Mutations in a minibinder against a TnsA endonuclease N-terminal domain-containing protein

The target, a protein from Alphaproteobacteria, has this sequence: MIHWESQIERDMIKLLEFDPAVLRYAEQPTPMKYLQNGKQRQYTPDFLVETRSGLSVIEVKPAAHLTKEPFCSLLPVIREYYDGQNIPFSVMTDVEIRREPRLANISLILRYQRQNVSLLKIHKVLDLLVLSPCAADELLDQLRSTELTFFDLCAMIAKGLLWTDIDQKFDAKSILYRPDGG

The starting binder, 64 residues long, has this sequence: MEEEFRKAVRSIARELTEIFGFSEEEYEELLDILFSKFTAEDYATNKEFLRDVYNVFEKFKKSR

Co-folded model of the target and the binder:
């Protein structure tokens, strides 16, 4: 039986994979050692994340567990430890990680993140978007001769070649933009 | 790896050259520009690498 926290952690990985600011990440990095009642204890955060601005650490916790012990009492100790290293520490919960339709959209887009899209397809899509954004189904219709697919559009979003509002359900009616508002 | 990066950049430059009908001299010029702006580390870690390469190409195309 898969643990609930393990499932939330898997969803957090999708967010890290999708986020263009994330260069690398590691699961369960080096533990923090601390003393409790004279005994040495360990805390292992869920993720160490590298971005262009440096390292950060993320703990994934169900929102219902934020006020429960031992985590509630341990949190200030964790924050002080990472503050001393100038490493931002944050707690991400299922409420934010699993909000919809964003998680479903990210999951769909990431399925095609490794799909090759020809430079000809990329050129023709971006050329159509020079003057205005366009719905996905309209792009597919106008570029039918190239055999452009909806999954090519997913791949382009994952690669940063297109932007769409992932807080709205991603489907054939979604409006696609050049990056930077194109 | 440096070899994979260089191979990828050459492949992108060649394909763009063929799509737009650029000369061999223009291909070499584009290649020099791309190698001056990107590194193997960019290729390995930047999820937007292809987008960034394409932006550089767009400027190159406009300067013709």
């Amino acid at each position: 039986m898969i643990h609930w926290e393990s499932q939330i952690e898997r969803d957090m990985i999708k967010l890290l994979e999708f986020d263009p600011a994330v260069l690398r990440y590691a699961e369960q990095p080096t533990p923090m050692k601390y003393l409790q009642n004279g005994k040495q204890r360990q805390y292992t955060p869920d993720f160490l994340v590298e971005t262009r601005s440096g390292l950060s650490v993320i703990e994934v916790k169900p929102a219902a567990h934020l006020t429960k012990e031992p985590f509630c009492s341990l949190l200030p100790v964790i924050r002080e430890y990472y503050d001393g290293q100038n490493i931002p520490f944050s707690v991400m919960t299922d409420v934010e990680i699993r909000r919809e339709p964003r998680l479903a959209n990210i999951s769909l887009i990431l399925r095609y993140q490794r799909q090759n899209v020809s430079l000809l397809k990329i050129h023709k899509v971006l050329d159509l978007l020079v003057l205005s954004p366009c719905a996905a189904d309209e792009l597919l219709d106008q570029l039918r001769s190239t055999e452009l697919t909806f999954f090519d559009l997913c791949a382009m979003i994952a690669k940063g070649l297109l932007w769409t509002d992932i807080d709205q359900k991603f489907d054939a009616k979604s409006i696609l933009y050049r990056p930077d508002g194109g | 790896m440096e070899e994979e990066f260089r191979k990828a950049v050459r492949s992108i430059a060649r394909e763009l050259t063929e799509i737009f009908g650029f000369s061999e001299e223009e291909y070499e010029e584009l290649l020099d520009i791309l190698f001056s702006k990107f590194t193997a580390e960019d290729y390995a870690t930047n999820k937007e690498f292809l987008r960034d390469v394409y932006n550089v190409f767009e400027k190159f195309k406009k300067s013709r």

The site on the target has two adjoining parts. One is a helix carrying Leu119, Leu120, Ile122, His123 and Leu126. The other includes the stretch from Leu16 to Arg24, along with Lys159, Gly160, Leu161 and Pro179. Every structure and outcome here comes from computation, with no measurement behind it.

At the start, Ile12, Glu15, Leu16 and Ile19 of the binder's first helix gather around target Leu119, and binder Phe20 rests on target His123. From the third helix, Glu41 forms a salt bridge with target Arg24 and Thr45 lies against target Leu23. The following loop holds Glu48 and Lys47, which hydrogen bonds to the target's backbone. The fourth helix supplies Leu50, Arg51 and Tyr54. All mutations are in the binder, and each design is compared with the template, the best design up to that point.

1. T17S is computed to be strongly unfavorable. Binder Thr17, in the first helix, has no steady contact with the target, yet with serine there the complex cannot be modelled reliably. The contacts do not explain this, though the missing methyl group may matter to the binder's own packing.

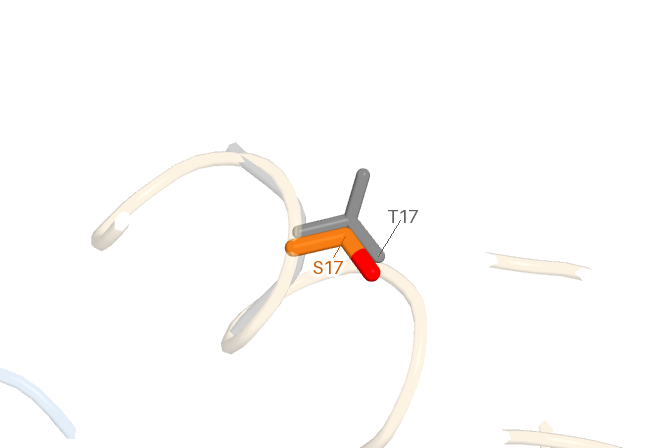
T17S overlaid on the template's pose, with the old side chain gray and the new one orange; target residues, blue in these close-ups, are too distant to appear here. In every panel, a dashed line is a polar contact in that particular model; a bond that most other predictions lack is treated as absent in the text.

2. F20Y is computed to be unfavorable by a wide margin. Binder Phe20 lies against target His123, while the tyrosine design finds no dependable placement. The only addition is a hydroxyl, which may lack room or a hydrogen-bonding partner.

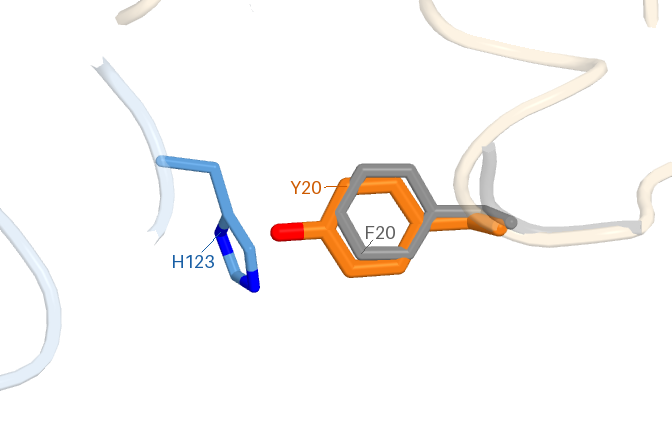
F20Y overlaid on the template's pose, with target His123.

3. For L50Y, the computed effect is unfavorable. Binder Leu50 sits against target Ile122 and Leu161, and with tyrosine the binder's position becomes uncertain. A large, rigid ring plausibly fits poorly between these aliphatic side chains.

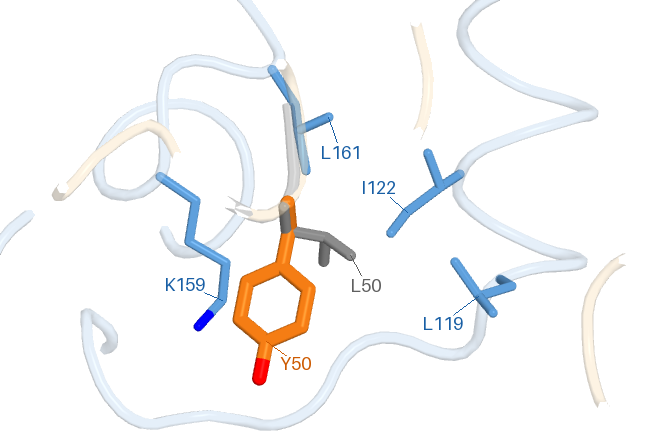
L50Y overlaid on the template's pose, with target Leu119, Ile122, Lys159 and Leu161.

4. L50K is computed to be about neutral. The binder adopts a different pose, however, in which Lys50 only grazes target Tyr112 and Phe151. The result therefore does not show that lysine suits leucine's hydrophobic spot. The starting sequence remains the template.

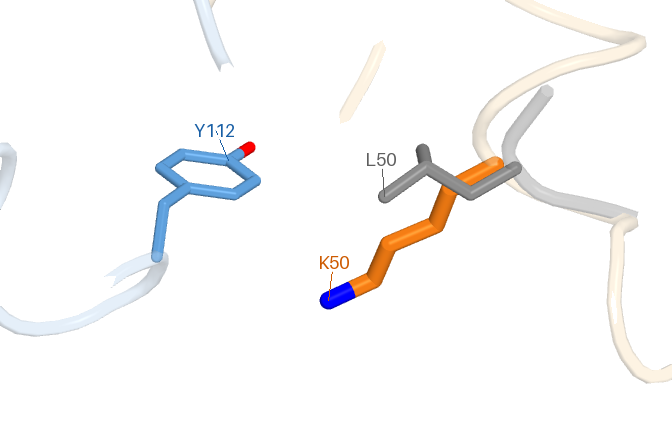
L50K, with the old binder laid onto the new pose and target Tyr112 drawn.

5. T45L/E48N/R51L is computed to be favorable and becomes the template. Binder position 45 shifts from target Leu23 to Arg24. Where binder Glu48 rested on target Pro20 and Gly160, Asn48 only brushes those residues and Lys159. Binder Leu51 keeps arginine's contacts with target Leu161 and Pro179 but not Gly160. Elsewhere, the Glu41 salt bridge disappears, as does the packing of binder Lys47 on target Glu17 and of binder Leu50 on target Ile122. Removing charges from a largely nonpolar patch may outweigh these losses, but no single mutation can be credited.

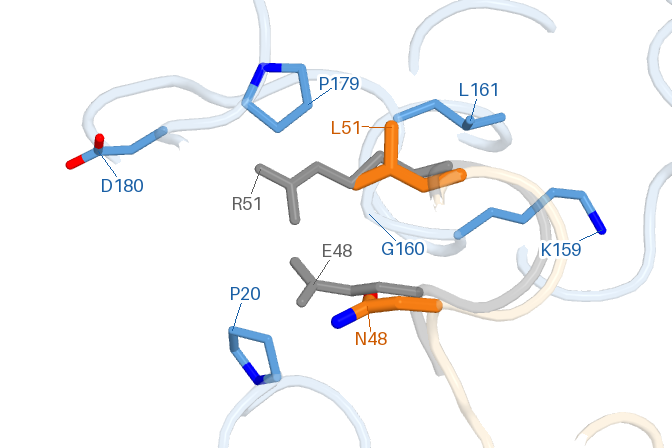
R51L and E48N, with target Pro20, Lys159, Gly160, Leu161, Pro179 and Asp180.

6. L16M makes no appreciable computed difference and is not kept. At binder position 16, methionine lies against target Leu119 as leucine does, suggesting that either hydrophobic side chain can do the job.

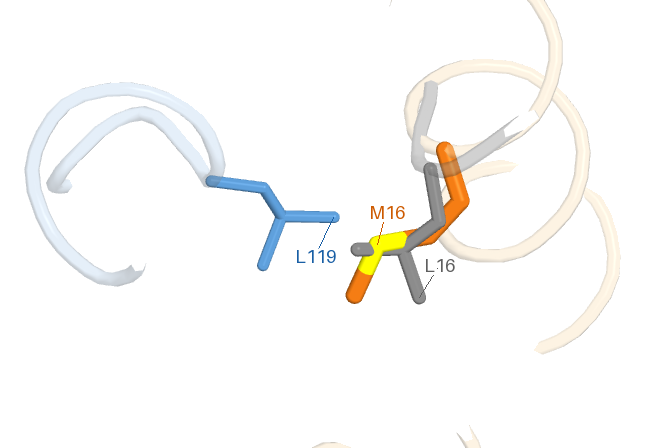
L16M beside target Leu119.

7. L45T, which restores the starting residue, is computed to be favorable. Binder Leu45 packs against target Arg24, whereas Thr45 makes only light contact with Leu23 and Arg24, so closer packing does not explain the gain. A small polar residue may simply suit this end of the third helix. The gain in design 5 thus probably came from position 48, position 51 or both. The template now carries E48N/R51L.

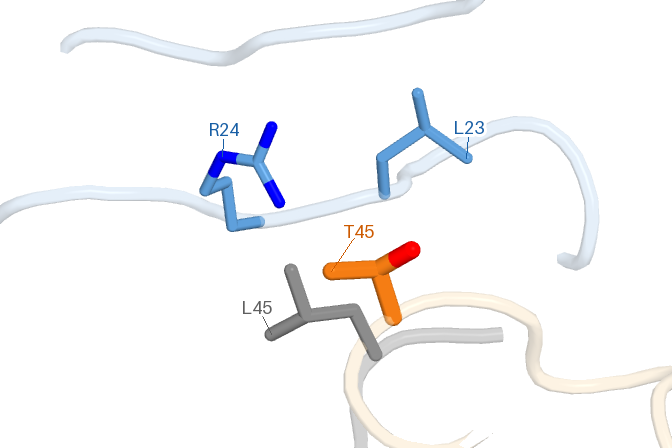
L45T, with target Leu23 and Arg24.

8. E15R is computed to be very unfavorable. Binder Glu15 packs against target Leu119 and hydrogen bonds to its backbone, while the arginine design has no reliable pose. Leu119 lies at the start of its helix, where exposed backbone NH groups welcome an acceptor such as a carboxylate. Arginine's side chain is a donor and probably cannot fill that role.

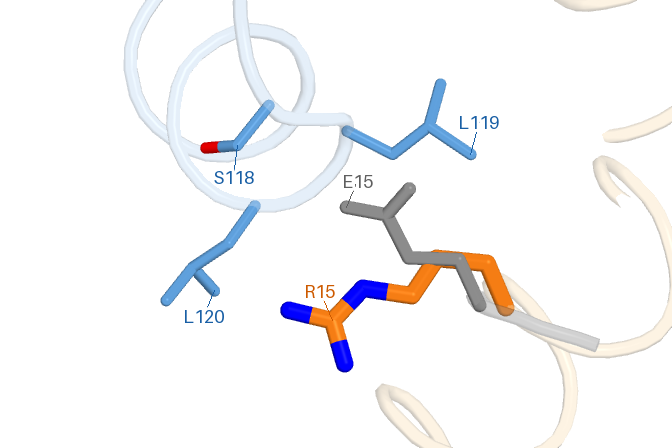
E15R, with target Ser118, Leu119 and Leu120.

9. The combination L50K/Y54F/K61V is computed to be strongly unfavorable. In the template's fourth helix, Leu50 meets target Leu161, Tyr54 packs against target His123 and Leu126 and hydrogen bonds to His123, and Lys61 just reaches His123. The mutant cannot be placed with confidence. Burying a charge at position 50 or losing the hydroxyl at 54 could each be costly, but the mutations' effects cannot be separated.

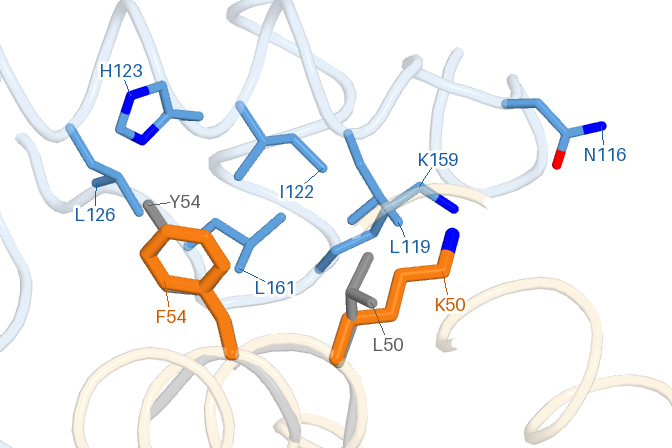
Y54F and L50K overlaid on the template's pose, with target residues including Ile122, His123, Leu126 and Leu161.

10. I12L/E15H/Y54R is also computed to be far less favorable than the template, and gives no trustworthy pose. It alters binder Ile12 and Glu15, both on target Leu119, and replaces the Tyr54 ring beside target His123 and Leu126 with a charged chain. Both hydrogen bonds to this target helix are put at risk, though which change matters most is unknown.

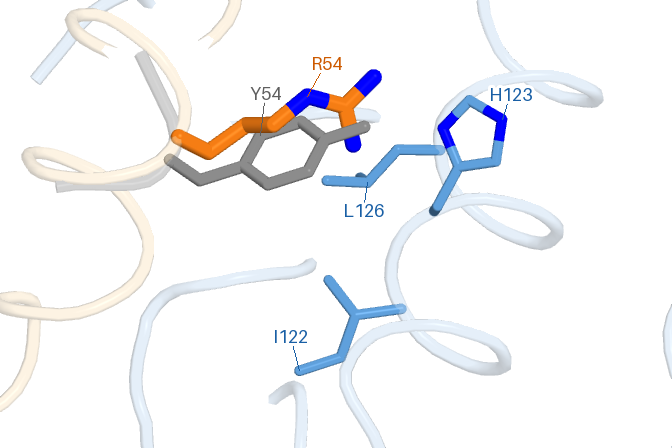
Y54R overlaid on the template's pose, with target Ile122, His123 and Leu126.

11. N48L is computed to be strongly favorable. Binder Asn48 only skims target Lys159 and Gly160, whereas Leu48 settles against Pro20 and Gly160. A proline ring and a glycine, which has no side chain, offer a surface that a nonpolar residue can likely cover better than an amide. Nearby, binder Thr45 now packs against target Arg24 and binder Lys47 against target Glu17, suggesting that the whole loop sits more snugly. The template now carries E48L/R51L.

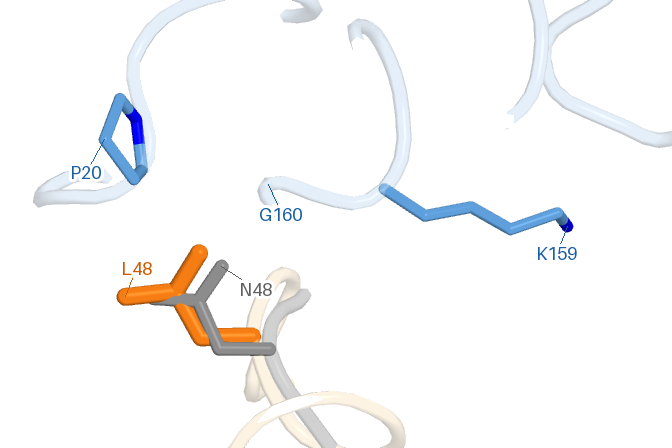
N48L, with target Pro20, Lys159 and Gly160.

12. With L51I, the computed outcome is heavily unfavorable. Binder Leu51 lies on target Leu161 and Pro179, but its isomer leaves the pose undetermined. Isoleucine is similarly hydrophobic, so the likely cause is its branching next to the backbone, which changes its shape and is less suited to a helix.

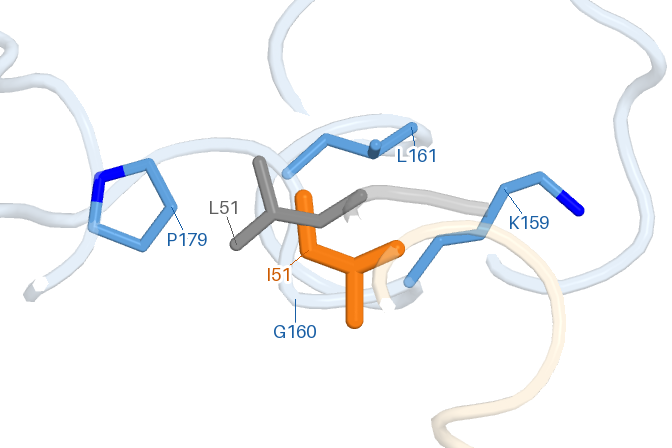
L51I, with target Lys159, Gly160, Leu161 and Pro179.

13. E15R/T45I/L51A is computed to be unfavorable. Binder Arg15 still touches target Leu119 but lacks the backbone hydrogen bond. Binder Ile45 keeps target Arg24 and loses Leu23, and Ala51 meets target Gly160 and Leu161 but no longer Pro179. A salt bridge appears between binder Glu58 and target Arg178, while the one between binder Glu41 and target Arg24, present in this template, breaks. Binder Lys47 and Leu48 also stop packing on target Glu17 and Gly160, respectively. The cost cannot be assigned to one mutation, and the contacts do not explain why it is smaller than for E15R alone.

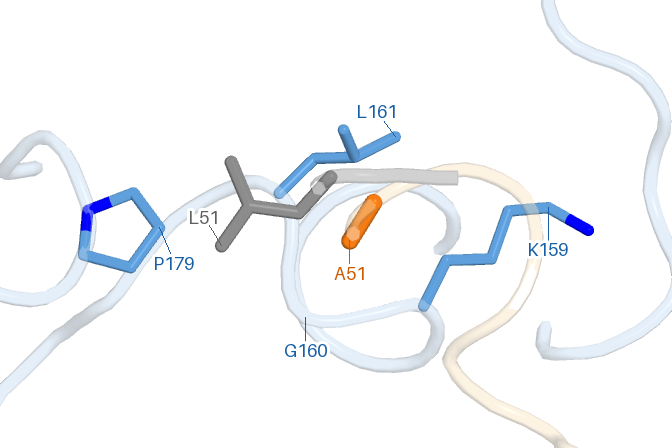
L51A, with target Lys159, Gly160, Leu161 and Pro179.

14. L48I is computed to be unfavorable. Binder Ile48 makes only glancing contact with target Pro20, Lys159 and Gly160, where leucine packed on Pro20 and Gly160. Binder Thr45 loses target Leu23 and binder Lys47 its packing on target Glu17, and a new salt bridge from binder Asp52 to target Arg52 does not compensate. Leucine's branch, farther from the backbone, seems to reach this surface better.

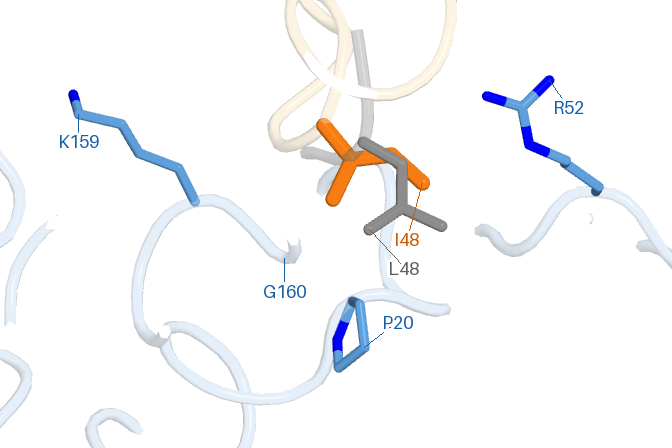
L48I, with target Pro20, Arg52, Lys159 and Gly160.

15. Y54L is computed to be sharply unfavorable. In this template, binder Tyr54 packs against target Ile122 and Leu126 and hydrogen bonds to His123. Leu54 makes only faint contact with target Ile122 and Leu161, and binder Thr45 slips off target Leu23. Leucine has neither the ring's reach nor its hydroxyl, and both may matter.

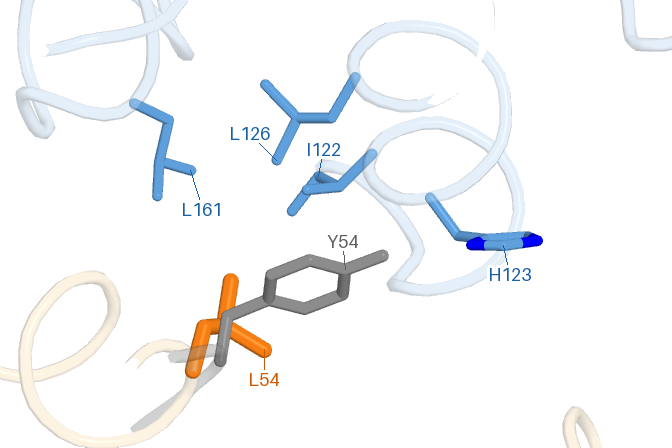
Y54L, with target Ile122, His123, Leu126 and Leu161.

16. I12E is computed to be highly unfavorable. Binder Ile12 belongs to the hydrophobic cluster around target Leu119, and with glutamate no convincing pose emerges. A carboxylate there would probably give up water without gaining a polar partner.

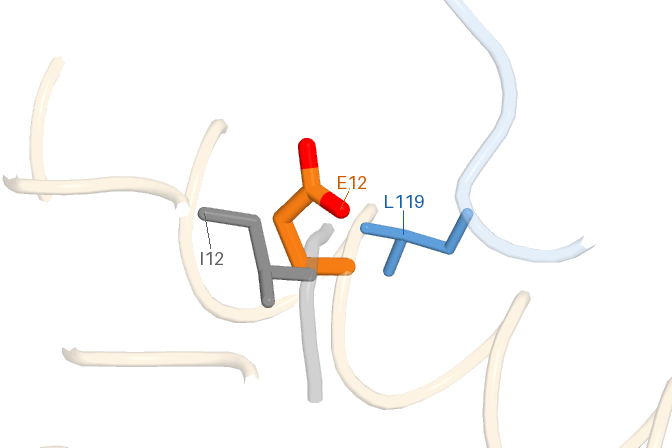
I12E beside target Leu119.

17. L51F is computed to be unfavorable to a large degree. Binder Phe51 contacts target Leu161 and Pro179 just as leucine does, so the contacts do not account for the drop. The bulkier ring may fit less comfortably.

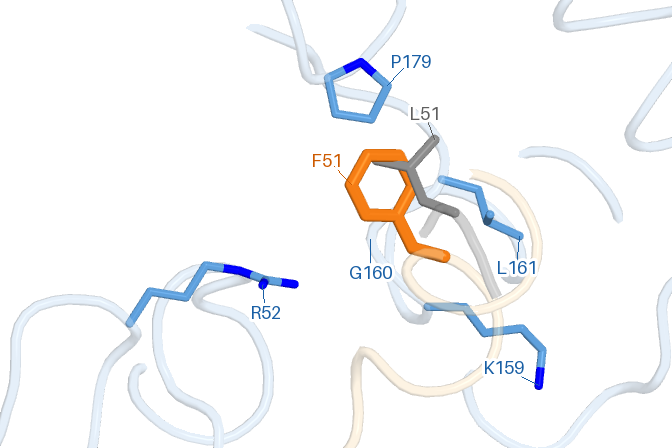
L51F, with target Arg52, Lys159, Gly160, Leu161 and Pro179.

The best binder overall is design 11, which differs from the start only by E48L/R51L. It is computed to be far more favorable than the start, and its interface is predicted with confidence.

Its sequence is: MEEEFRKAVRSIARELTEIFGFSEEEYEELLDILFSKFTAEDYATNKLFLLDVYNVFEKFKKSR

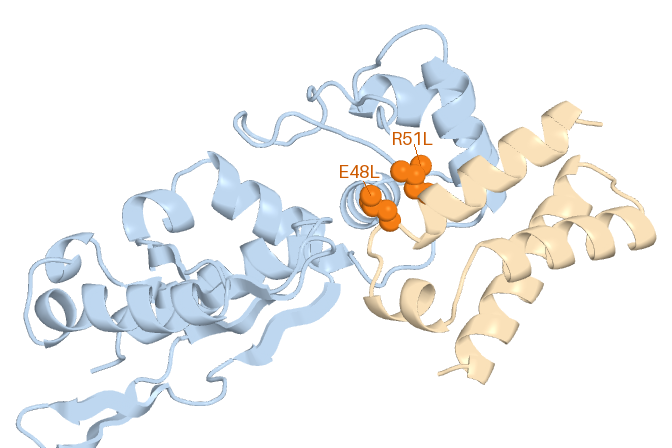
The whole final complex, with the target pale blue, the binder pale orange and the side chains that differ from the start as orange spheres.

Against this target, the predictions favor leucine at binder position 48, over target Pro20 and Gly160, and at position 51, over target Leu161 and Pro179. Shape appears to count as much as hydrophobicity, since isoleucine does worse at both positions and phenylalanine much worse at 51. Threonine is preferred to leucine at binder position 45. The binder's Glu41 salt bridge to target Arg24 and its Lys47 hydrogen bonds to the backbone of target Leu16, Asp19 and Val22 are part of the final model, though neither residue is mutated.

Along the target helix, the predictions favor nonpolar side chains around Leu119, supplied by binder Ile12, Ile19 and leucine or methionine at 16, with Glu15 bonding to the target's backbone. They also favor binder Phe20 and Tyr54 against target His123, and Leu50 holds the modelled pose where tyrosine and lysine do not. They argue against an acid at binder position 12, arginine at 15, tyrosine at 20, leucine at 54, and serine at 17, even though that last position makes no steady contact with the target.